# Mutating a nanobody against ApaG

The target is the bacterial Co2+/Mg2+ efflux protein ApaG.

Target sequence: MNNVEIISNIIYLENQSDPSLPLHMFSYNIEIENKLDDSIQLLNRHWEITDGNGVMNIVNGKGVVGLQPIIEQNEKFSYSSFCPIPTEFGIMNGWYEMKTSSGMSFKANIPTINLFTPTSKKN

Starting nanobody, numbered sequentially along the chain: DVQLVESGGGLVQAGGSLGLSCAASGTIRSINIMGWYRQAPGKQREMVATSIGGTDTNYADSAKGRFTISRDNAKNTVYLQMNSLKPEDTAVYYCNYQVYRGYYYGDDYWGQGTQVTVSS

Co-folded model of the target and the binder:
Amino acid sequence: MNNVEIISNIIYLENQSDPSLPLHMFSYNIEIENKLDDSIQLLNRHWEITDGNGVMNIVNGKGVVGLQPIIEQNEKFSYSSFCPIPTEFGIMNGWYEMKTSSGMSFKANIPTINLFTPTSKKN
Amino acid sequence: DVQLVESGGGLVQAGGSLGLSCAASGTIRSINIMGWYRQAPGKQREMVATSIGGTDTNYADSAKGRFTISRDNAKNTVYLQMNSLKPEDTAVYYCNYQVYRGYYYGDDYWGQGTQVTVSS
């Protein structure tokens, strides 16, 4: 678990957002590095997305970006995707369900992603 | 459904340039991500560049300063201009299309890929 390193980067998409709807669109880039001594396959994703009204939405899906990548020892897999929320603030928590080539299943936790529009940044 | 057709791949000498294109057809949505991924022999598919809504871009570190993603929304086409090519850029390049259909709903589409070979 701790030998699967996950880094995220988040961008607010002002031109793809419409506060009047409301819709606030973010893109995120995820980089996954396998430092285990076995290959791993990303099987499923789980996201818990909490908006500024305290409403949590759960996303469960097969793979990421339509793939279930196999990540060899010391290799990386990266992808970009988007996350809409109806508020100017939100939080993404989640994990990937992984399986080693030896057959062990585990969860690779994703560090919490904070979603802030430019106007909602802390004072 | 969406279909993606990549073109522009080929053989090029190291230091050269090559332009890829990917035309999307079918049910096109205004909020989308189009991007390029590549898969070298014996490696997993990796992100090269993404174009988010036509105004924001992300690049892999290996692509920064050498590759430029752009799009023509009227033609639903995304491009990858590759300059200063190196043998390690040899890969099959895949077009990716992600579409937003509503909160937490969307689809992912992949092209069949175009081969880029950079010779020394």

All structures and outcomes here were predicted computationally, not measured.

## 1. D56Y

The binder's D56, in CDR2, packed against target L13. Per the model, binding after D56Y moved neither up nor down, and the starting design remained the parent.

The tyrosine reached target I11 as well as L13 and hydrogen-bonded to the backbone of Y12, while binder I31 picked up target Q16. These extra contacts brought no clear benefit.

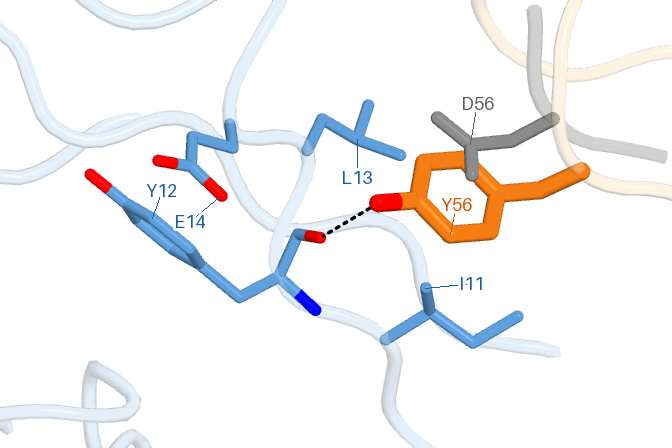
D56Y near target I11, Y12, L13 and E14, with the old side chain in gray, the new one in orange and target residues in blue. These views use one predicted model apiece and draw its polar contacts as dashes; some don't hold up in repeat predictions, and the text doesn't count them.

## 2. N96R and D108G

In CDR3, binder N96 grazed target V65 and binder D108 packed against it. For the double variant, the predicted strength of binding shrank sharply, and it was discarded.

No reliable pose emerged, so the new contacts are unknown. Arginine may have crowded the site, or glycine may have removed packing and loosened the loop, but their effects cannot be separated.

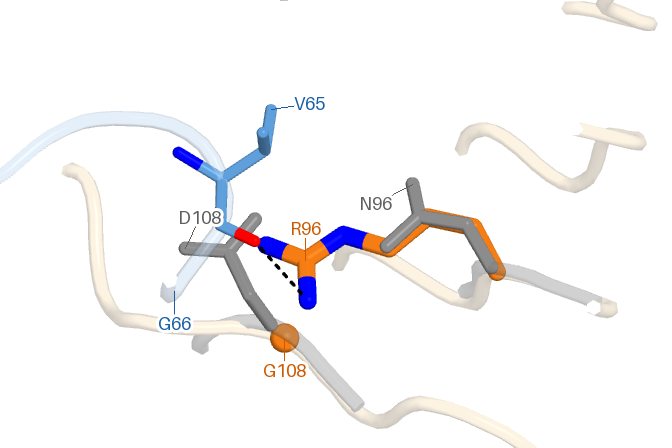
N96R and D108G near target V65 and G66.

## 3. I33M

Binder I33, in CDR1, lay against S81 and F82 on a target strand. When I33M was applied, predicted binding went up, and this variant became the parent.

Methionine kept both contacts and added target S80. Its longer, flexible side chain probably followed the strand better than branched isoleucine. In the framework, binder M47 gained hydrogen bonds with target S78, and binder Q44 reached target P69.

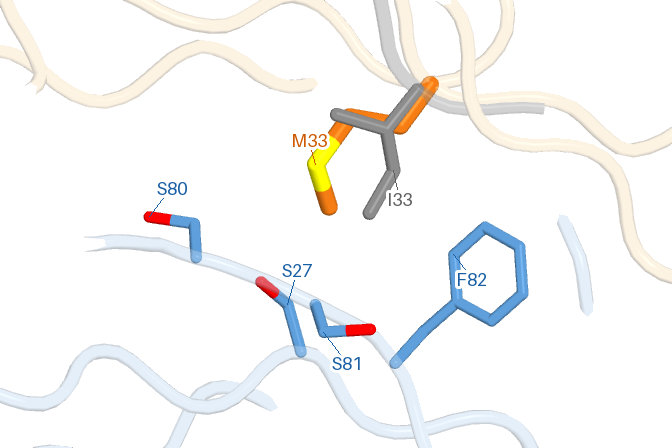
I33M near target S27, S80, S81 and F82.

## 4. D56Y with M33 in place

In the new parent, binder D56 still packed against target L13. With D56Y, the predicted affinity rose, and the mutation was carried forward.

This time the tyrosine packed on target L13 and N15 and hydrogen-bonded to the backbone of E14 and N15. Binder I31 gained target M25, although the bonds from binder M47 to target S78 and from binder T55 to target N15 disappeared. The parents in variants 1 and 4 differed only at position 33, so methionine may have shifted the fit enough to seat the ring better. A mutation's value can depend on its background.

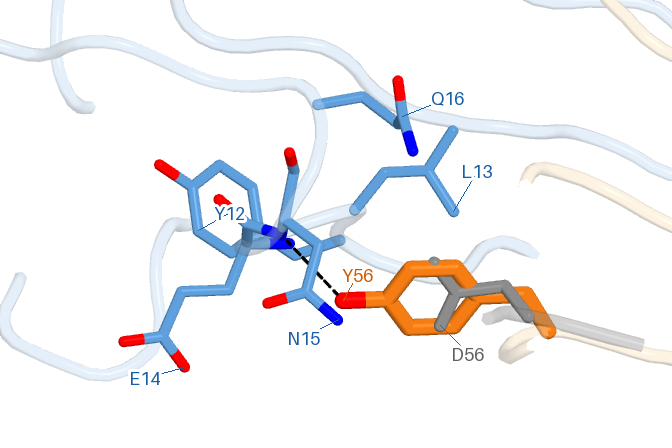
D56Y near target Y12, L13, E14, N15 and Q16.

## 5. Y100V

Binder Y100, in CDR3, covered target L23, M25 and P84. The Y100V variant was predicted to bind about as tightly as the parent and was not kept.

Valine retained target M25 and P84 and exchanged L23 for F82, while binder Y104 lost target V59. This greasy patch apparently accepted a smaller nonpolar group in place of a ring.

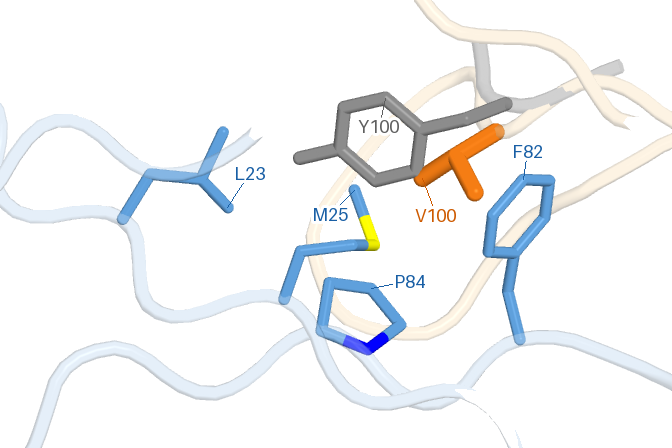
Y100V near target L23, M25, F82 and P84.

## 6. G106V

Binder G106, in CDR3, had no lasting contact with the target. Modelled binding moved upward after G106V, making this the next parent.

Valine packed against target F82. Nearby, binder Y103 reached target P22, and binder Y104 lost target V59 but gained a hydrogen bond to D51 and a backbone-to-backbone bond with P84. Replacing flexible glycine probably both covered a hydrophobic surface and steadied the loop.

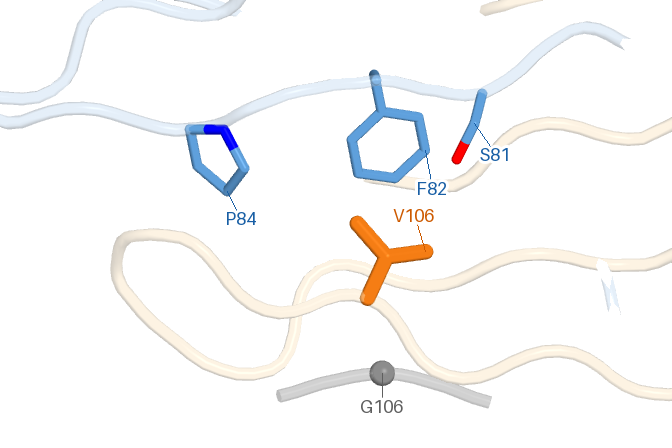
G106V near target S81, F82 and P84.

## 7. T57L

Binder T57, in CDR2, made no consistent target contact. For the T57L variant, the computed strength of binding held steady, and threonine stayed.

Leucine found no partner either. Added hydrophobicity presumably offered little without a surface to rest on.

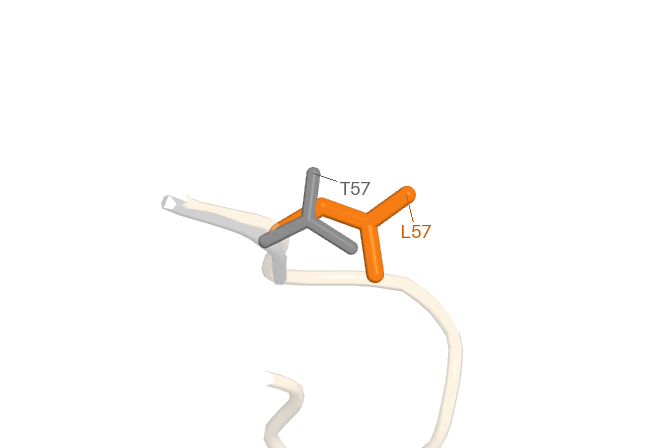
T57L, with no target residue close enough to be drawn.

## 8. I52V and V99A

Binder I52, in CDR2, packed on target L13 and Q16, while binder V99, in CDR3, only brushed target F82. When both mutations were applied, predicted binding went up, and both entered the parent.

V52 kept the same partners, A99 had no steady contact, and binder V106 extended its packing to target P84. Trimming the side chains may have let the loops settle closer, but neither mutation can be credited alone.

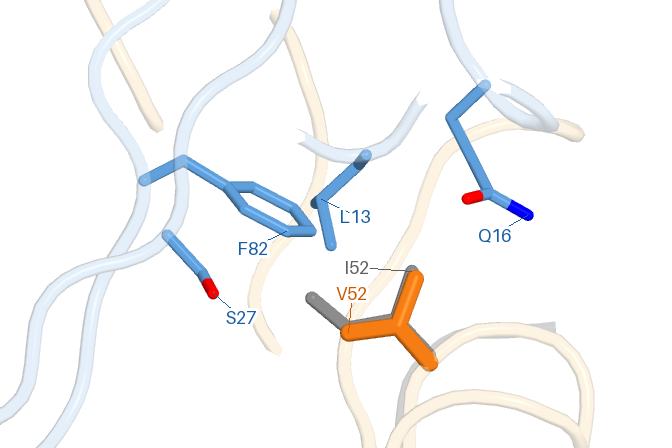
I52V near target L13, Q16, S27 and F82.

## 9. Y56N and Y104W

Binder Y56 packed on target L13, N15 and Q16 and bonded to the backbone of E14 and N15. Binder Y104 packed on target I49, N57, I85 and P86, with hydrogen bonds to D51, N57 and the P84 backbone. With Y56N and Y104W, the predicted affinity fell, and the parent was retained.

N56 touched only L13. W104 packed on I49, N57 and P84, but kept only the hydrogen bond to N57. Binder Y103 also lost target P22 and L23. Asparagine was probably too short, and tryptophan lacked the hydroxyl suited to target D51, so either could have contributed.

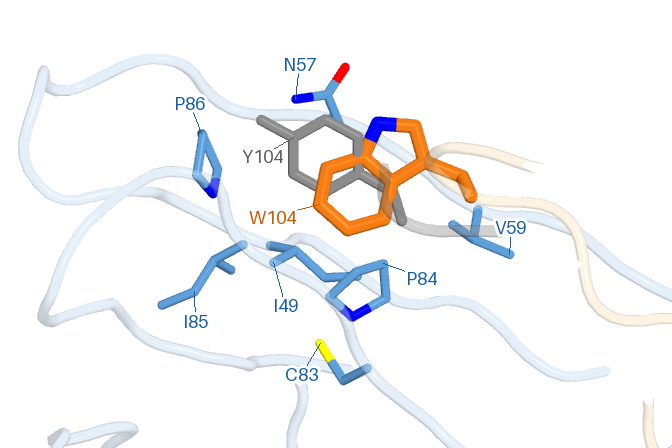
Y104W near target I49, N57, P84, I85 and P86.

## 10. Y56R

Binder Y56 lay along the target stretch from L13 to Q16. The Y56R variant was predicted to bind far less tightly than the parent and was dropped.

Arginine contacted target Q16 and formed a salt bridge with D18, but gave up L13 and the bonds to E14 and N15. The pose shifted, with binder I31 losing target Q16 and M25 and binder M33 losing target S80. The charge pair apparently could not replace the ring's fit.

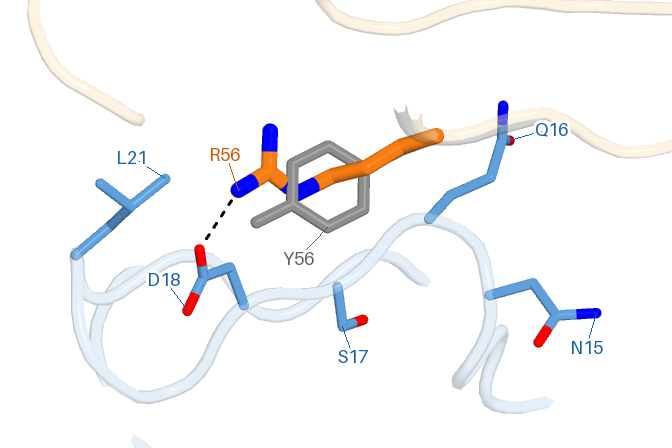
Y56R near target N15, Q16, D18 and L21, with the old binder laid onto the new pose.

## 11. N58S

Binder N58, in CDR2, hydrogen-bonded to target N29 and S80. Per the model, N58S left binding about level, and the parent was unchanged.

The shorter serine made no steady contact, suggesting that those bonds added little. Polar groups at an interface often merely trade bonds to water for bonds to protein.

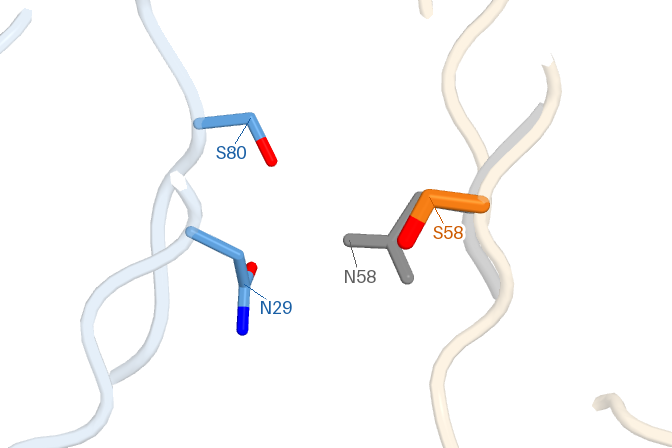
N58S near target N29 and S80.

## 12. Y105R

Binder Y105, in CDR3, rested on target V59. For the Y105R variant, the predicted strength of binding persisted, and tyrosine was kept.

Arginine only skimmed target P84, and binder Y104 lost its bond to target D51. Neither that bond nor the V59 contact seemed essential.

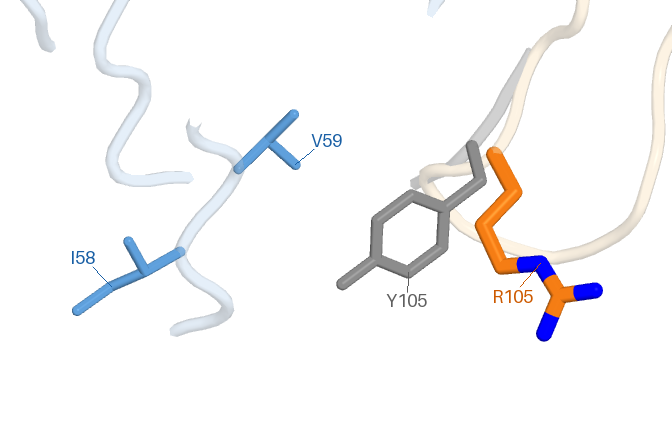
Y105R near target I58 and V59.

## 13. N58T

The parent's N58 still bonded to target N29 and S80. When N58T was applied, computed binding stayed flat, so the mutation was set aside.

Threonine made only glancing contact with both, and binder Q44 lost target P69. Like serine, it suggested that asparagine's bonds were dispensable.

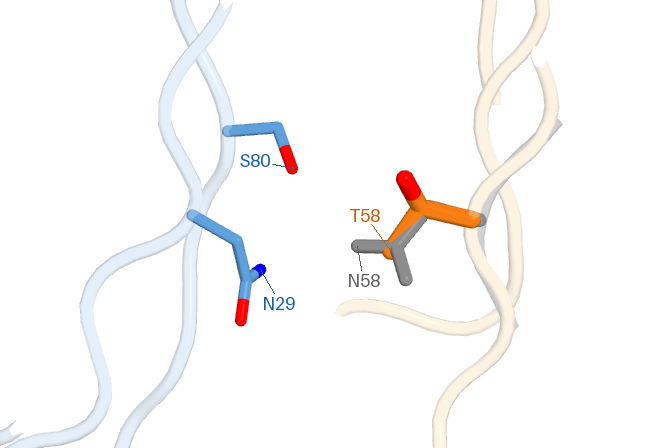
N58T near target N29 and S80.

## 14. G53A

Binder G53, in CDR2, lightly touched target Q16. With G53A, the predicted affinity stayed about where it was, and glycine remained.

Alanine's contact was just as faint, while binder Y56 lost its packing on target N15 and Q16. The methyl group seemed tolerated but added no useful contact.

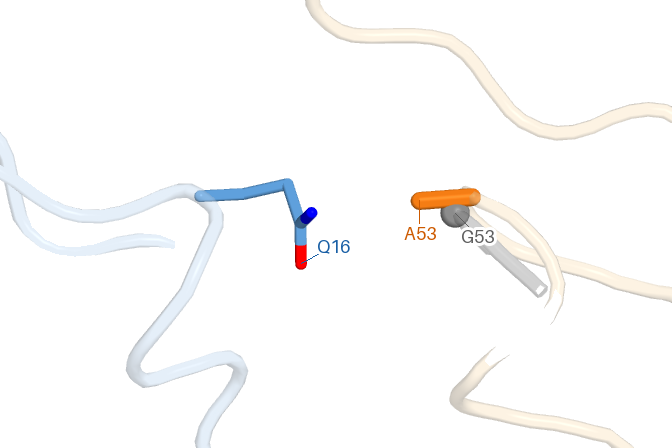
G53A near target Q16.

## 15. M33L and V106D

Binder M33 packed on target S80, S81 and F82, and binder V106 on target F82 and P84. The double variant was predicted to bind less tightly than the parent and was not adopted.

L33 lost S81, and D106 had no stable contact. Binder Y37 and Y103 lost their bonds to the target backbone at S80 and P22, despite some new packing elsewhere. Aspartate was plausibly a poor match for the nonpolar patch, though leucine's branching may also have mattered.

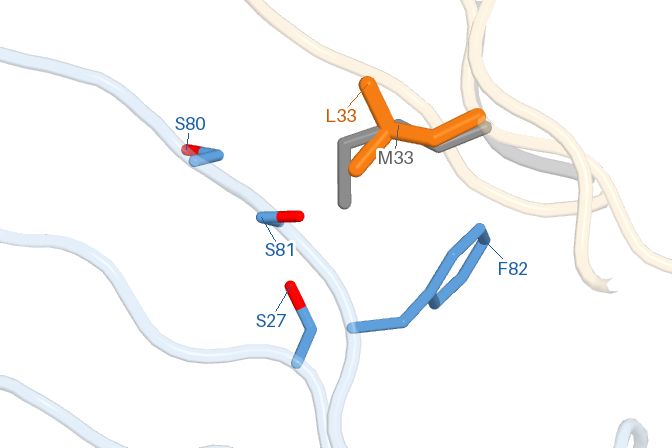
M33L near target S27, S80, S81 and F82.

## 16. M33K and Y105F

Binder M33 lay along target S80 to F82, and binder Y105 touched target V59. Modelled binding moved steeply downward after M33K and Y105F, and the parent stood.

K33 packed on F82 and hydrogen-bonded to target S27, S80 and the S81 backbone. F105 barely reached target V59 and P84. Binder Q98 lost its side-chain bond and packing with target S81, and binder Q44 its packing on target I70. Since position 105 had tolerated arginine, burying lysine's charge was the likelier cause, though it was not tested alone.

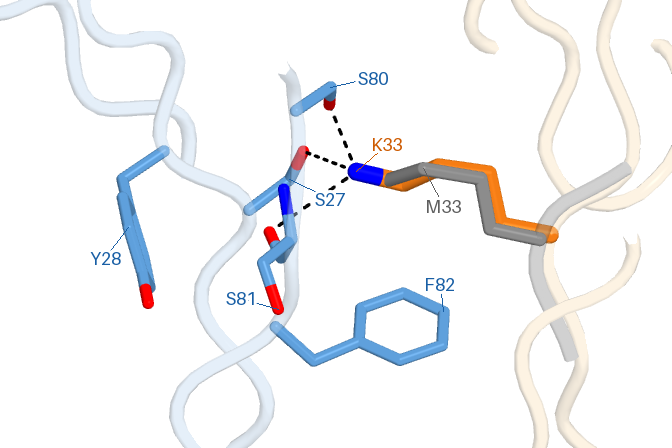
M33K near target S27, Y28, S80, S81 and F82.

## The best design and what ApaG wants

Variant 8 was the best overall, combining I33M, I52V, D56Y, V99A and G106V. It had a confidently modelled interface and was predicted to bind far better than the starting nanobody.

Final sequence: DVQLVESGGGLVQAGGSLGLSCAASGTIRSINMMGWYRQAPGKQREMVATSVGGTYTNYADSAKGRFTISRDNAKNTVYLQMNSLKPEDTAVYYCNYQAYRGYYYVDDYWGQGTQVTVSS

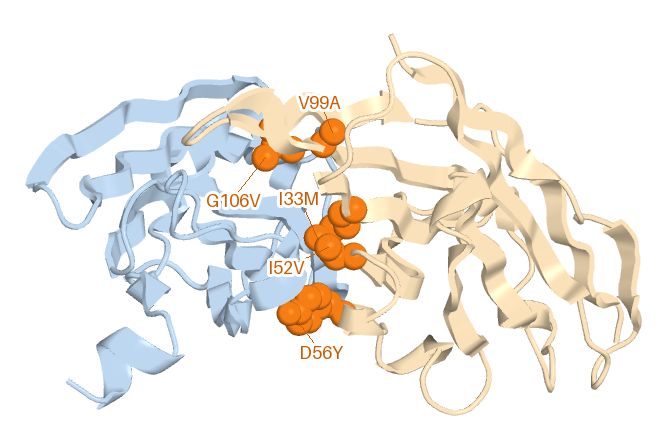
The final complex, with the target in pale blue, the binder in pale orange and side chains that differ from the start as orange spheres.

The predictions favor nonpolar packing around target S80 to P84: flexible methionine at binder position 33 and valine at 106, with tyrosine or valine at 100. Alongside M33, they favor tyrosine at 56, covering target L13 to Q16 and bonding to the backbone. The smaller V52 and A99 were favored as a pair.

Binder Y103 and Y104 gripped the target around P22 and P84 to P86. Binder Y37, Q44, Q98 and W110 bonded to the target backbone, R45 packed on target L67, and D108 on target V65. None was mutated alone, so preserving them is a cautious default. Binder positions 53, 57, 58 and 105 tolerated the single changes tried.

The predictions argue against arginine at 56 and against pairing N96R with D108G. Less certainly, since each came with a second mutation, they disfavor charges at 33 and 106, asparagine at 56 and tryptophan at 104. Overall, they favor well-fitted, uncharged side chains on this face of ApaG over new charged contacts.